Scientist: The target is the bacterial nicotinamide-nucleotide amidohydrolase PncC: MNENSTQIIARLAALACEKQLKICTAESCTGGLIAKSFTELAGSSDWFECGFVTYSNQSKTEMIGVPESVIAEYGAVSEAVVNAMASGALRNSAADVAIAVTGVAGPAGGSDEKPVGTVWIGVASSHQQKASKYHFDGNREAIREAAMRRAIEDALVIIET

The starting design is an 84-residue minibinder: SNNHTPAERAAIARLRRNIKYVQDVIAKLQRQIKDYEDKKRKGKLDKGHEKELREQYEESKKDVPWFKRLAERLQAQLREVLAL

Structure prediction before any mutation:
């Protein structure tokens, strides 16, 4: 984990601890990178509750209750699915805030509508829920790292509000 | 004397731990800022990574006051619990 990632995670950790919040993740295209990065910090058990790695569509349904019909209608990389992933992670854990990420990290799997680098990020709590669509440049590793950083930034905004 | 309930004592311990963590982050960031400035002044920055090092430096400079404001909020919360 590079120093830039460590620093933004330290901001999240400090704020979550101040507000006595537990965070969970629901990761698809990032493959567990966010959960791994969180747990590299000492004391992460004070604020990190759990991570779901729902890489396949079936696992999104089985692990965190994303409706099969929503995946069929909108596709896995969509506002509807990332919102369902975030709310499902909250329901299936003791966390107060869920960070969900689904997208096309590449090098394959893109389409005209959802090219490589397309990522939906969702953050949910009991009071708020927000999903945003992003496009990140670069190879698979760069896309996954940028998605992680943006997901943490989005979570900070929701927690600070 | 022991003027606090078990719940209040737990909150005090939590707040002191959180304040310490935040202060340690501030100290680390201040060391990183000073190290960058010293190396830049002496012409010793790693030439292959100058943009990345500058960006990290600028982020650290923004984050120090952010963490200081957080520490101030935690210290205020601690003062409130201690006064109960």
């Amino acid at each position: 984990m590079n120093e830039n990632s460590t620093q933004i995670i330290a901001r999240l950790a400090a704020l979550a601890c101040e507000k006595q919040l537990k965070i969970c993740t629901a990761e698809s295209c990032t493959g567990g990178l966010i959960a791994k990065s969180f747990t590299e910090l000492a004391g992460s058990s004070d604020w990190f509750e759990c991570g779901f790695v729902t890489y396949s569509n079936q696992s999104k349904t089985e692990m965190i209750g994303v409706p099969e019909s929503v995946i069929a209608e909108y596709g896995a990389v969509s506002e509807a699915v990332v919102n369902a992933m975030a709310s499902g992670a909250l329901r299936n854990s003791a966390a107060d805030v869920a960070i969900a990420v689904t997208g096309v990290a590449g090098p394959a799997g893109g389409s005209d509508e959802k090219p490589v680098g397309t990522v939906w990020i969702g953050v949910a709590s009991s009071h708020q829920q927000k999903a945003s669509k992003y496009h990140f440049d670069g190879n698979r590793e760069a896309i996954r790292e940028a998605a992680m950083r943006r997901a943490i930034e989005d979570a900070l905004v929701i927690i600070e509000t | 004397s022991n003027n606090h309930t078990p719940a209040e004592r737990a909150a005090i311990a939590r707040l002191r731990r959180n304040i310490k963590y935040v202060q340690d982050v501030i100290a680390k960031l201040q060391r990183q800022i000073k190290d960058y400035e010293d190396k830049k002044r002496k012409g010793k920055l790693d030439k292959g990574h100058e943009k990345e090092l500058r960006e990290q430096y600028e982020e650290s400079k923004k984050d120090v006051p952010w963490f200081k404001r957080l520490a101030e909020r935690l210290q205020a919360q601690l003062r409130e619990v201690l006064a109960l």

Where do they meet?

Colleague: Two binder helices lie against a mostly helical site. The target's small A10 and A14 sit among polar Q7 and R11, flanked by acidic E3 and E18, with Q20 in a loop beyond. Every structure and binding outcome here is computed, not measured.

Scientist: What about F67I, L70F and L74P together, in binder helix 2?

Colleague: F67 rests on target A10 and R11, L70 on A14 and E18, and L74 on E18. The combination is predicted to be severely damaging. No reliable bound arrangement emerges. Proline probably disrupts the helix, though the other changes may contribute.

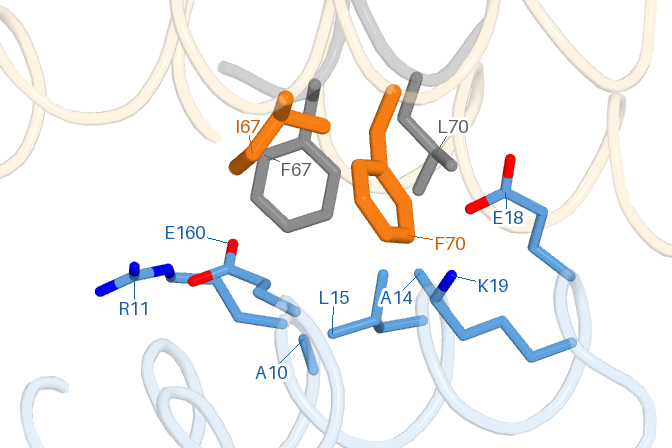
L70F and F67I are overlaid on the earlier pose near target A10, R11, A14 and E18, with old side chains gray, new ones orange and target residues blue. Dashes in these pictures mark polar contacts in a single prediction; some don't hold up in repeat predictions, and the text doesn't count them.

Scientist: And E59R alone?

Colleague: E59, in helix 2, touches target Q7 and forms a salt bridge with R149. Reversing its charge is predicted to be tolerated. Arginine instead packs and hydrogen-bonds with target N4, apparently an even trade. The start remains the running best.

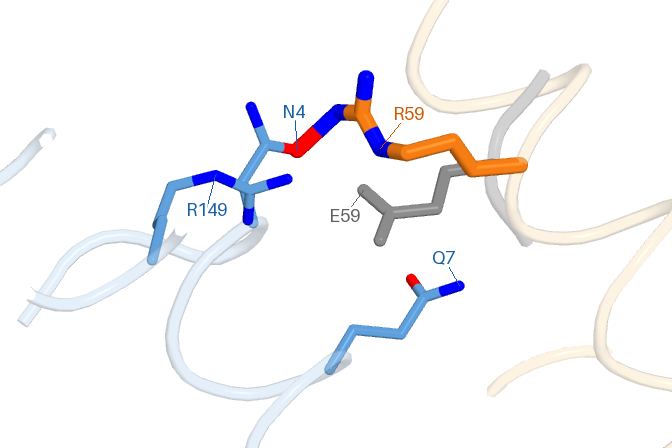
E59R is shown with target N4, Q7 and R149.

Scientist: Suppose we combine E59D, D63L and F67W.

Colleague: Alongside the E59 and F67 contacts, this alters D63, which hydrogen-bonds to target Q7 and lies against Q7 and R11. The variant is predicted to be highly damaging and cannot be placed with confidence. Leucine cannot make that hydrogen bond, and tryptophan may crowd the target helix.

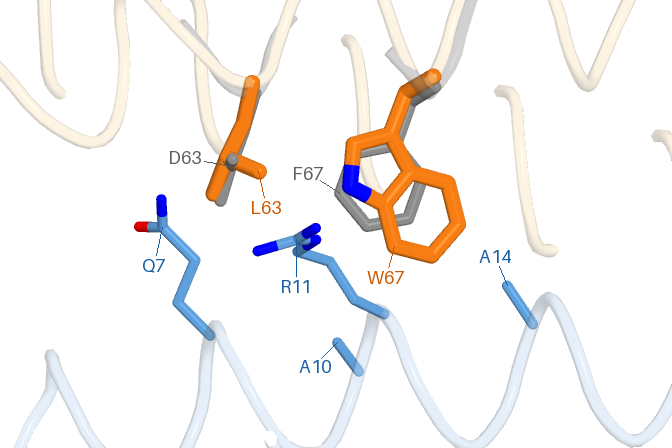
F67W and D63L are overlaid on the earlier pose near target Q7, A10, R11 and A14.

Scientist: What does Y21F do?

Colleague: Y21, in helix 1, sits against target A14. Removing its hydroxyl is predicted to be advantageous, making this the running best. F21 reaches target A10, A13, A14 and L41, a nonpolar patch that probably prefers a ring with no polar group to bury. Binder N18 also gains packing against target C17, and binder D63 a salt bridge to R11.

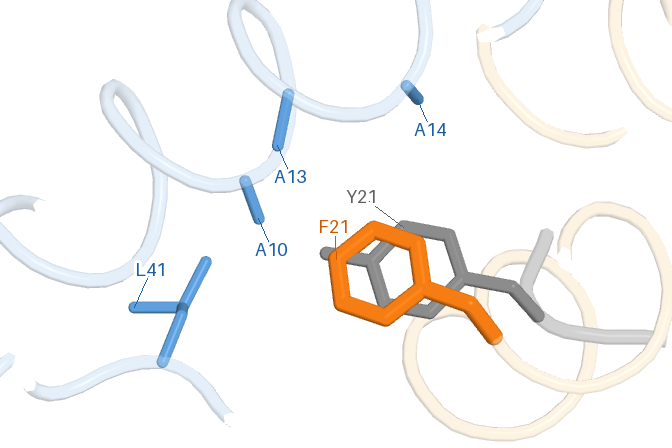
Y21F is shown with target A10, A13, A14 and L41.

Scientist: With F21 in place, how does E59R fare?

Colleague: E59 still meets target Q7 and R149, and the change is again predicted to be tolerated. R59 engages target N4 and makes a backbone hydrogen bond with Q7, while binder S60 loses its bond to Q7 and D63 its bridge to R11. These seem to cancel, so E59 stays.

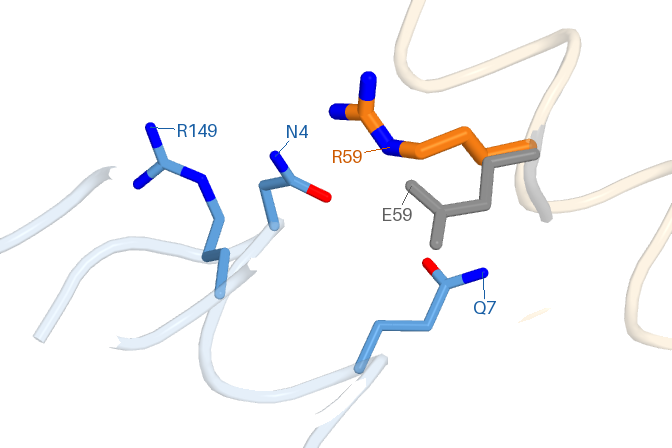
E59R appears beside target N4, Q7 and R149.

Scientist: How about R17Y, L29Q and F67I?

Colleague: In helix 1, R17 pairs with target D46 and L29 touches Q7, while F67 now covers target A10, R11 and A14. The set is predicted to be severely damaging, leaving no dependable model of the complex. Losing a charge pair and nonpolar packing together could explain that.

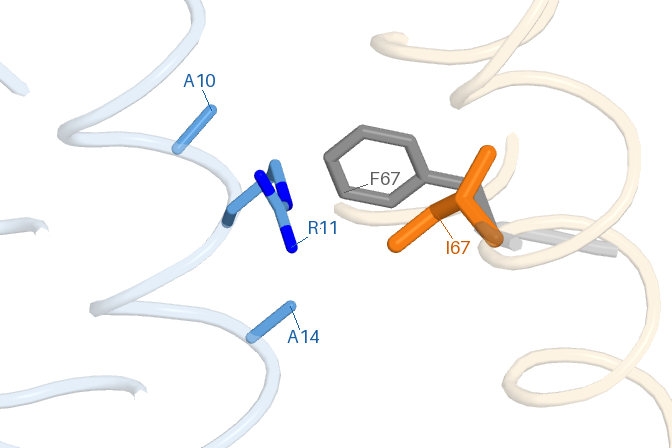
F67I is overlaid on the earlier pose near target A10, R11 and A14.

Scientist: And R14V by itself?

Colleague: R14, in helix 1, lies along target Q20 and hydrogen-bonds to it. This single change is predicted to be highly damaging. Valine keeps no lasting target contact, probably because it lacks both arginine's reach and its hydrogen-bond donors.

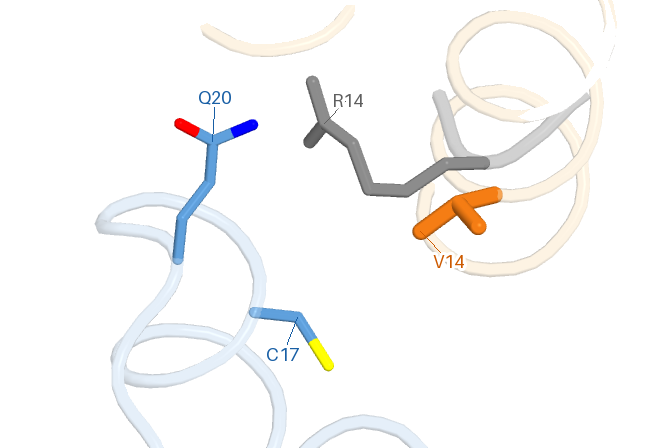
R14V is shown with target C17 and Q20.

Scientist: What happens with E72A?

Colleague: E72, in helix 2, has no persistent contact with the target. Alanine is predicted to be tolerated. It makes no contact either, which likely explains the indifference, and the change is not kept.

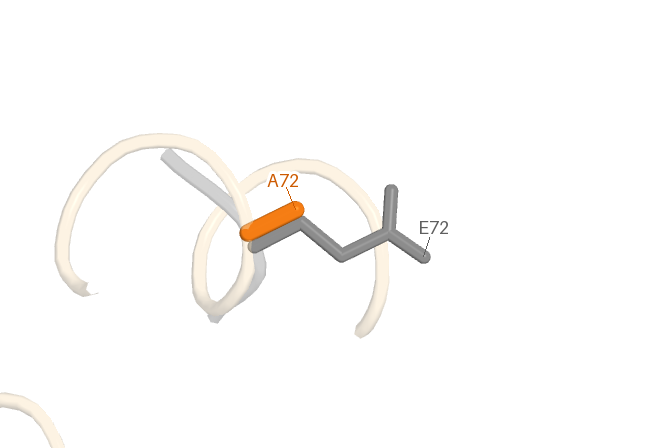
E72A is shown with no target residue near enough to draw.

Scientist: Consider R14W, D63Y and W66Q.

Colleague: R14 bonds to target Q20, and D63 to Q7 and R11. W66, in helix 2, lies over target R11 and L15 and hydrogen-bonds to E160. Replacing all three is predicted to be severely damaging, and the binder's placement becomes uncertain. The new rings may fit poorly at polar contacts, and glutamine lacks tryptophan's broad face.

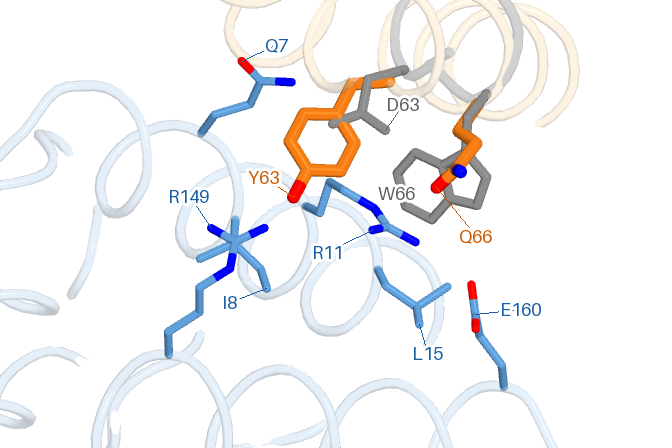
D63Y and W66Q are overlaid on the earlier pose near target Q7, R11, L15 and E160.

Scientist: What about N18H with L70I?

Colleague: N18, in helix 1, touches target C17, and L70 meets target A14, L15 and E18. The pair is predicted to be advantageous and joins F21 in the running best. H18 keeps C17 and adds packing and a hydrogen bond with target D46. I70 keeps A14 and E18, and that glutamate gains packing from binder R73 and hydrogen bonds from binder Q77. Either region could supply the benefit.

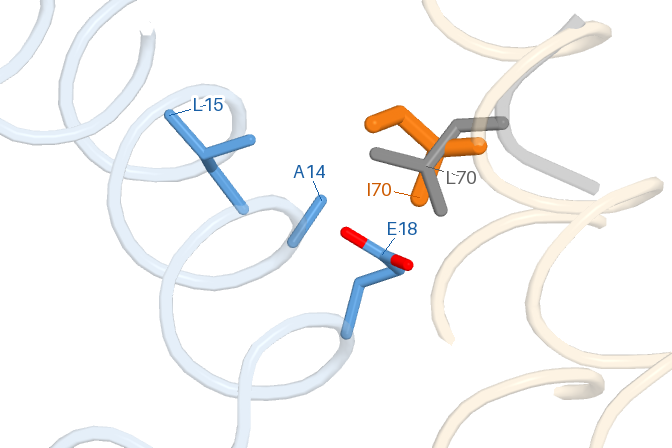
L70I is shown with target A14, L15 and E18.

Scientist: And Q32R with R73Y?

Colleague: Q32, in helix 1, hydrogen-bonds to target E3, while R73, in helix 2, rests against target E18 in a salt bridge. Together the changes are predicted to be highly damaging. R32 bridges to E3 and bonds to Q7, but Y73 only packs against E18. The binder shifts, losing H18's packing on target D46 and Q77's bond to the E18 backbone. Those losses may outweigh the gains.

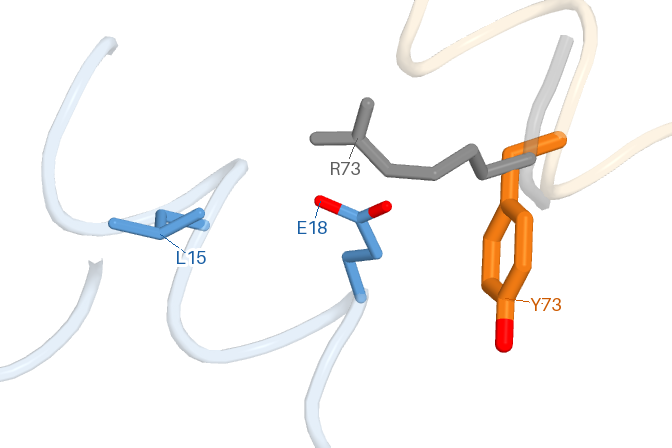
R73Y is shown with target L15 and E18.

Scientist: How does S60D compare?

Colleague: S60, in helix 2, only grazes target Q7. Aspartate is predicted to be tolerated. It hydrogen-bonds to Q7, perhaps just repaying the cost of drawing a charge out of water. The running best keeps serine.

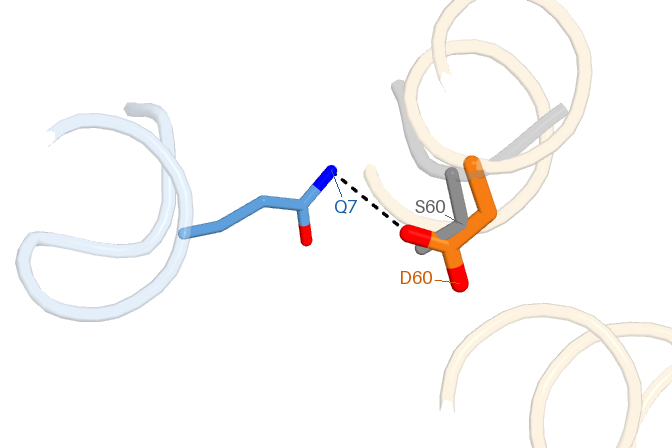
S60D is shown with target Q7.

Scientist: What if Q56A accompanies R73Y?

Colleague: Q56, in helix 2, brushes target E3, and R73 pairs with E18. This variant is predicted to be severely damaging, with no trustworthy bound position. Both variants containing Y73 fare badly, suggesting that acidic E18 prefers arginine, although neither isolates that change.

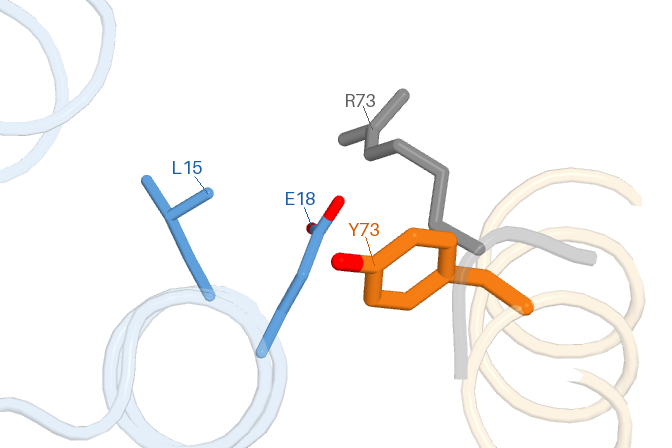
R73Y appears beside target L15 and E18.

Scientist: Suppose we combine H18N, Q32Y and E59R.

Colleague: H18 contacts target C17 and D46, Q32 bonds to E3, and E59 meets Q7 and R149. The combination is predicted to be advantageous and becomes the running best. The restored N18 touches C17 and bonds to D46. Y32 packs against E3 as well as bonding to it, and R59 touches target N4 and makes a backbone hydrogen bond with Q7. Since E59R alone makes little difference in earlier variants, the tyrosine's packing is a plausible contributor, but it is never tested separately.

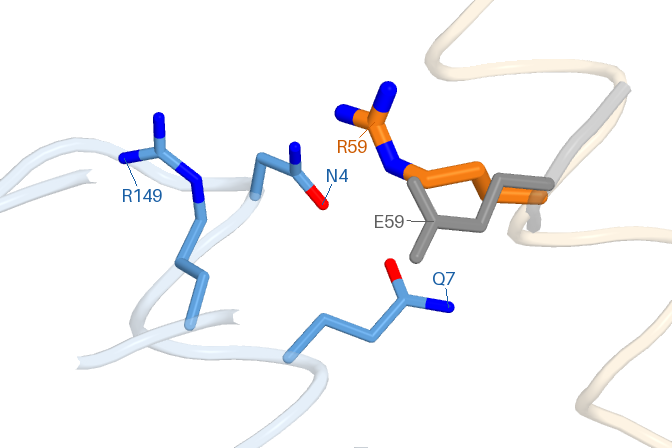
E59R is drawn with target N4, Q7 and R149.

Scientist: What do K28I and F67L do?

Colleague: K28, in helix 1, forms a salt bridge with target E3, and F67 covers A10, R11 and A14. The pair is predicted to be damaging. I28 has no stable contact, L67 just skims A14, and binder Y32 lets go of E3. New contacts from binder Q56, D63 and W66 to target E3, R11 and E160, respectively, apparently cannot compensate.

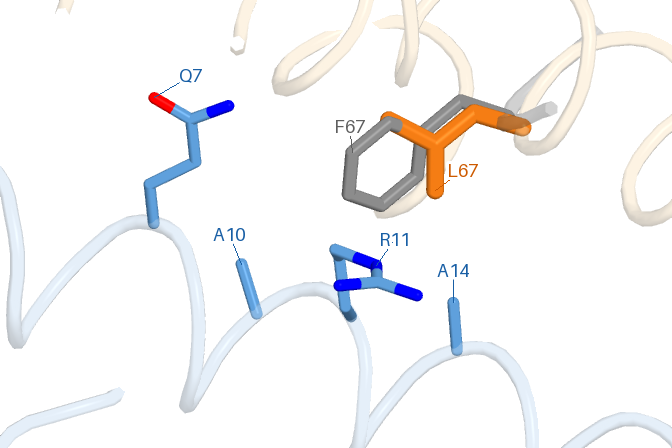
F67L is shown with target Q7, A10, R11 and A14.

Scientist: And R14H, V25I and F67V?

Colleague: R14 holds target Q20, while V25, in helix 1, shares target A10 with F67. These changes are predicted to be highly damaging. Without a credible complex, contacts cannot explain why, but histidine may fall short of Q20, and a larger residue at 25 may not replace the missing ring.

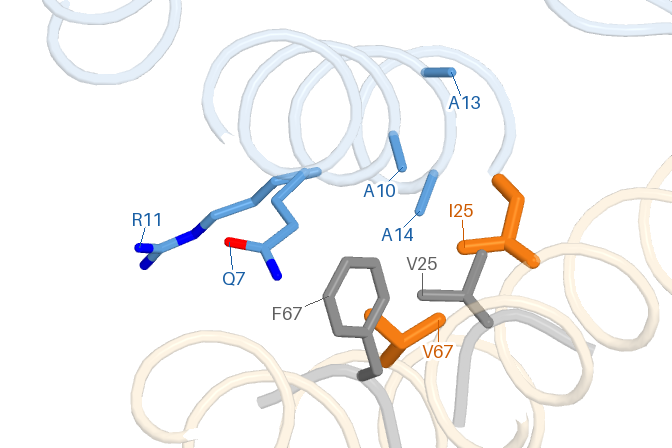
F67V and V25I are shown with target Q7, A10, R11, A13 and A14.

Scientist: How about W66E?

Colleague: W66 covers target R11 and L15 and bonds to E160. Glutamate there is predicted to be damaging. It holds no steady contact, even with positive R11 nearby, though binder I70 picks up L15. Lost ring packing and repulsion from E160 are both plausible causes.

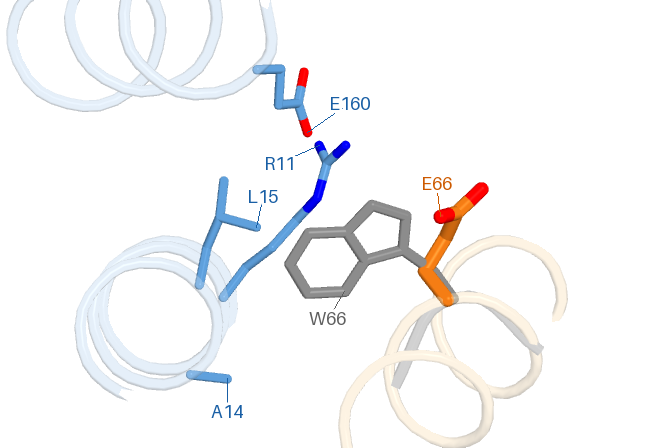
W66E is shown with target R11, A14, L15 and E160.

Scientist: Which variant ranks highest overall?

Colleague: The one carrying Y21F, Q32Y, E59R and L70I. Relative to the start, that set is predicted to be strongly advantageous, with a confidently modelled interface. Its sequence is: SNNHTPAERAAIARLRRNIKFVQDVIAKLQRYIKDYEDKKRKGKLDKGHEKELREQYERSKKDVPWFKRIAERLQAQLREVLAL

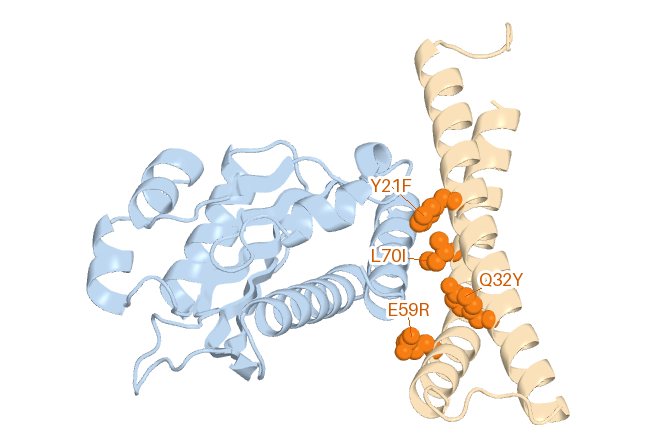
The whole final complex is shown with the target pale blue, the binder pale orange and side chains that differ from the start as orange spheres.

Scientist: So what does this target want from a binder?

Colleague: The predictions favor a nonpolar center, with binder F21, V22, V25, F67 and I70 over the patch around target A10 and A14, and W66 across target R11 and L15. Around it they favor polar partners: binder R14 for target Q20, R17 and N18 for D46, K28 and Y32 for E3, D63 for Q7, and R73 and Q77 for E18.

Single changes give the clearest support to a long hydrogen-bond donor at binder position 14, a plain aromatic ring at 21 and tryptophan at 66. Positions 59, 60 and 72 accept the alternatives tried. The predictions argue against shortening R14 or making position 66 acidic and, from combined changes only, against replacing F67, D63 or R73 or putting proline in helix 2.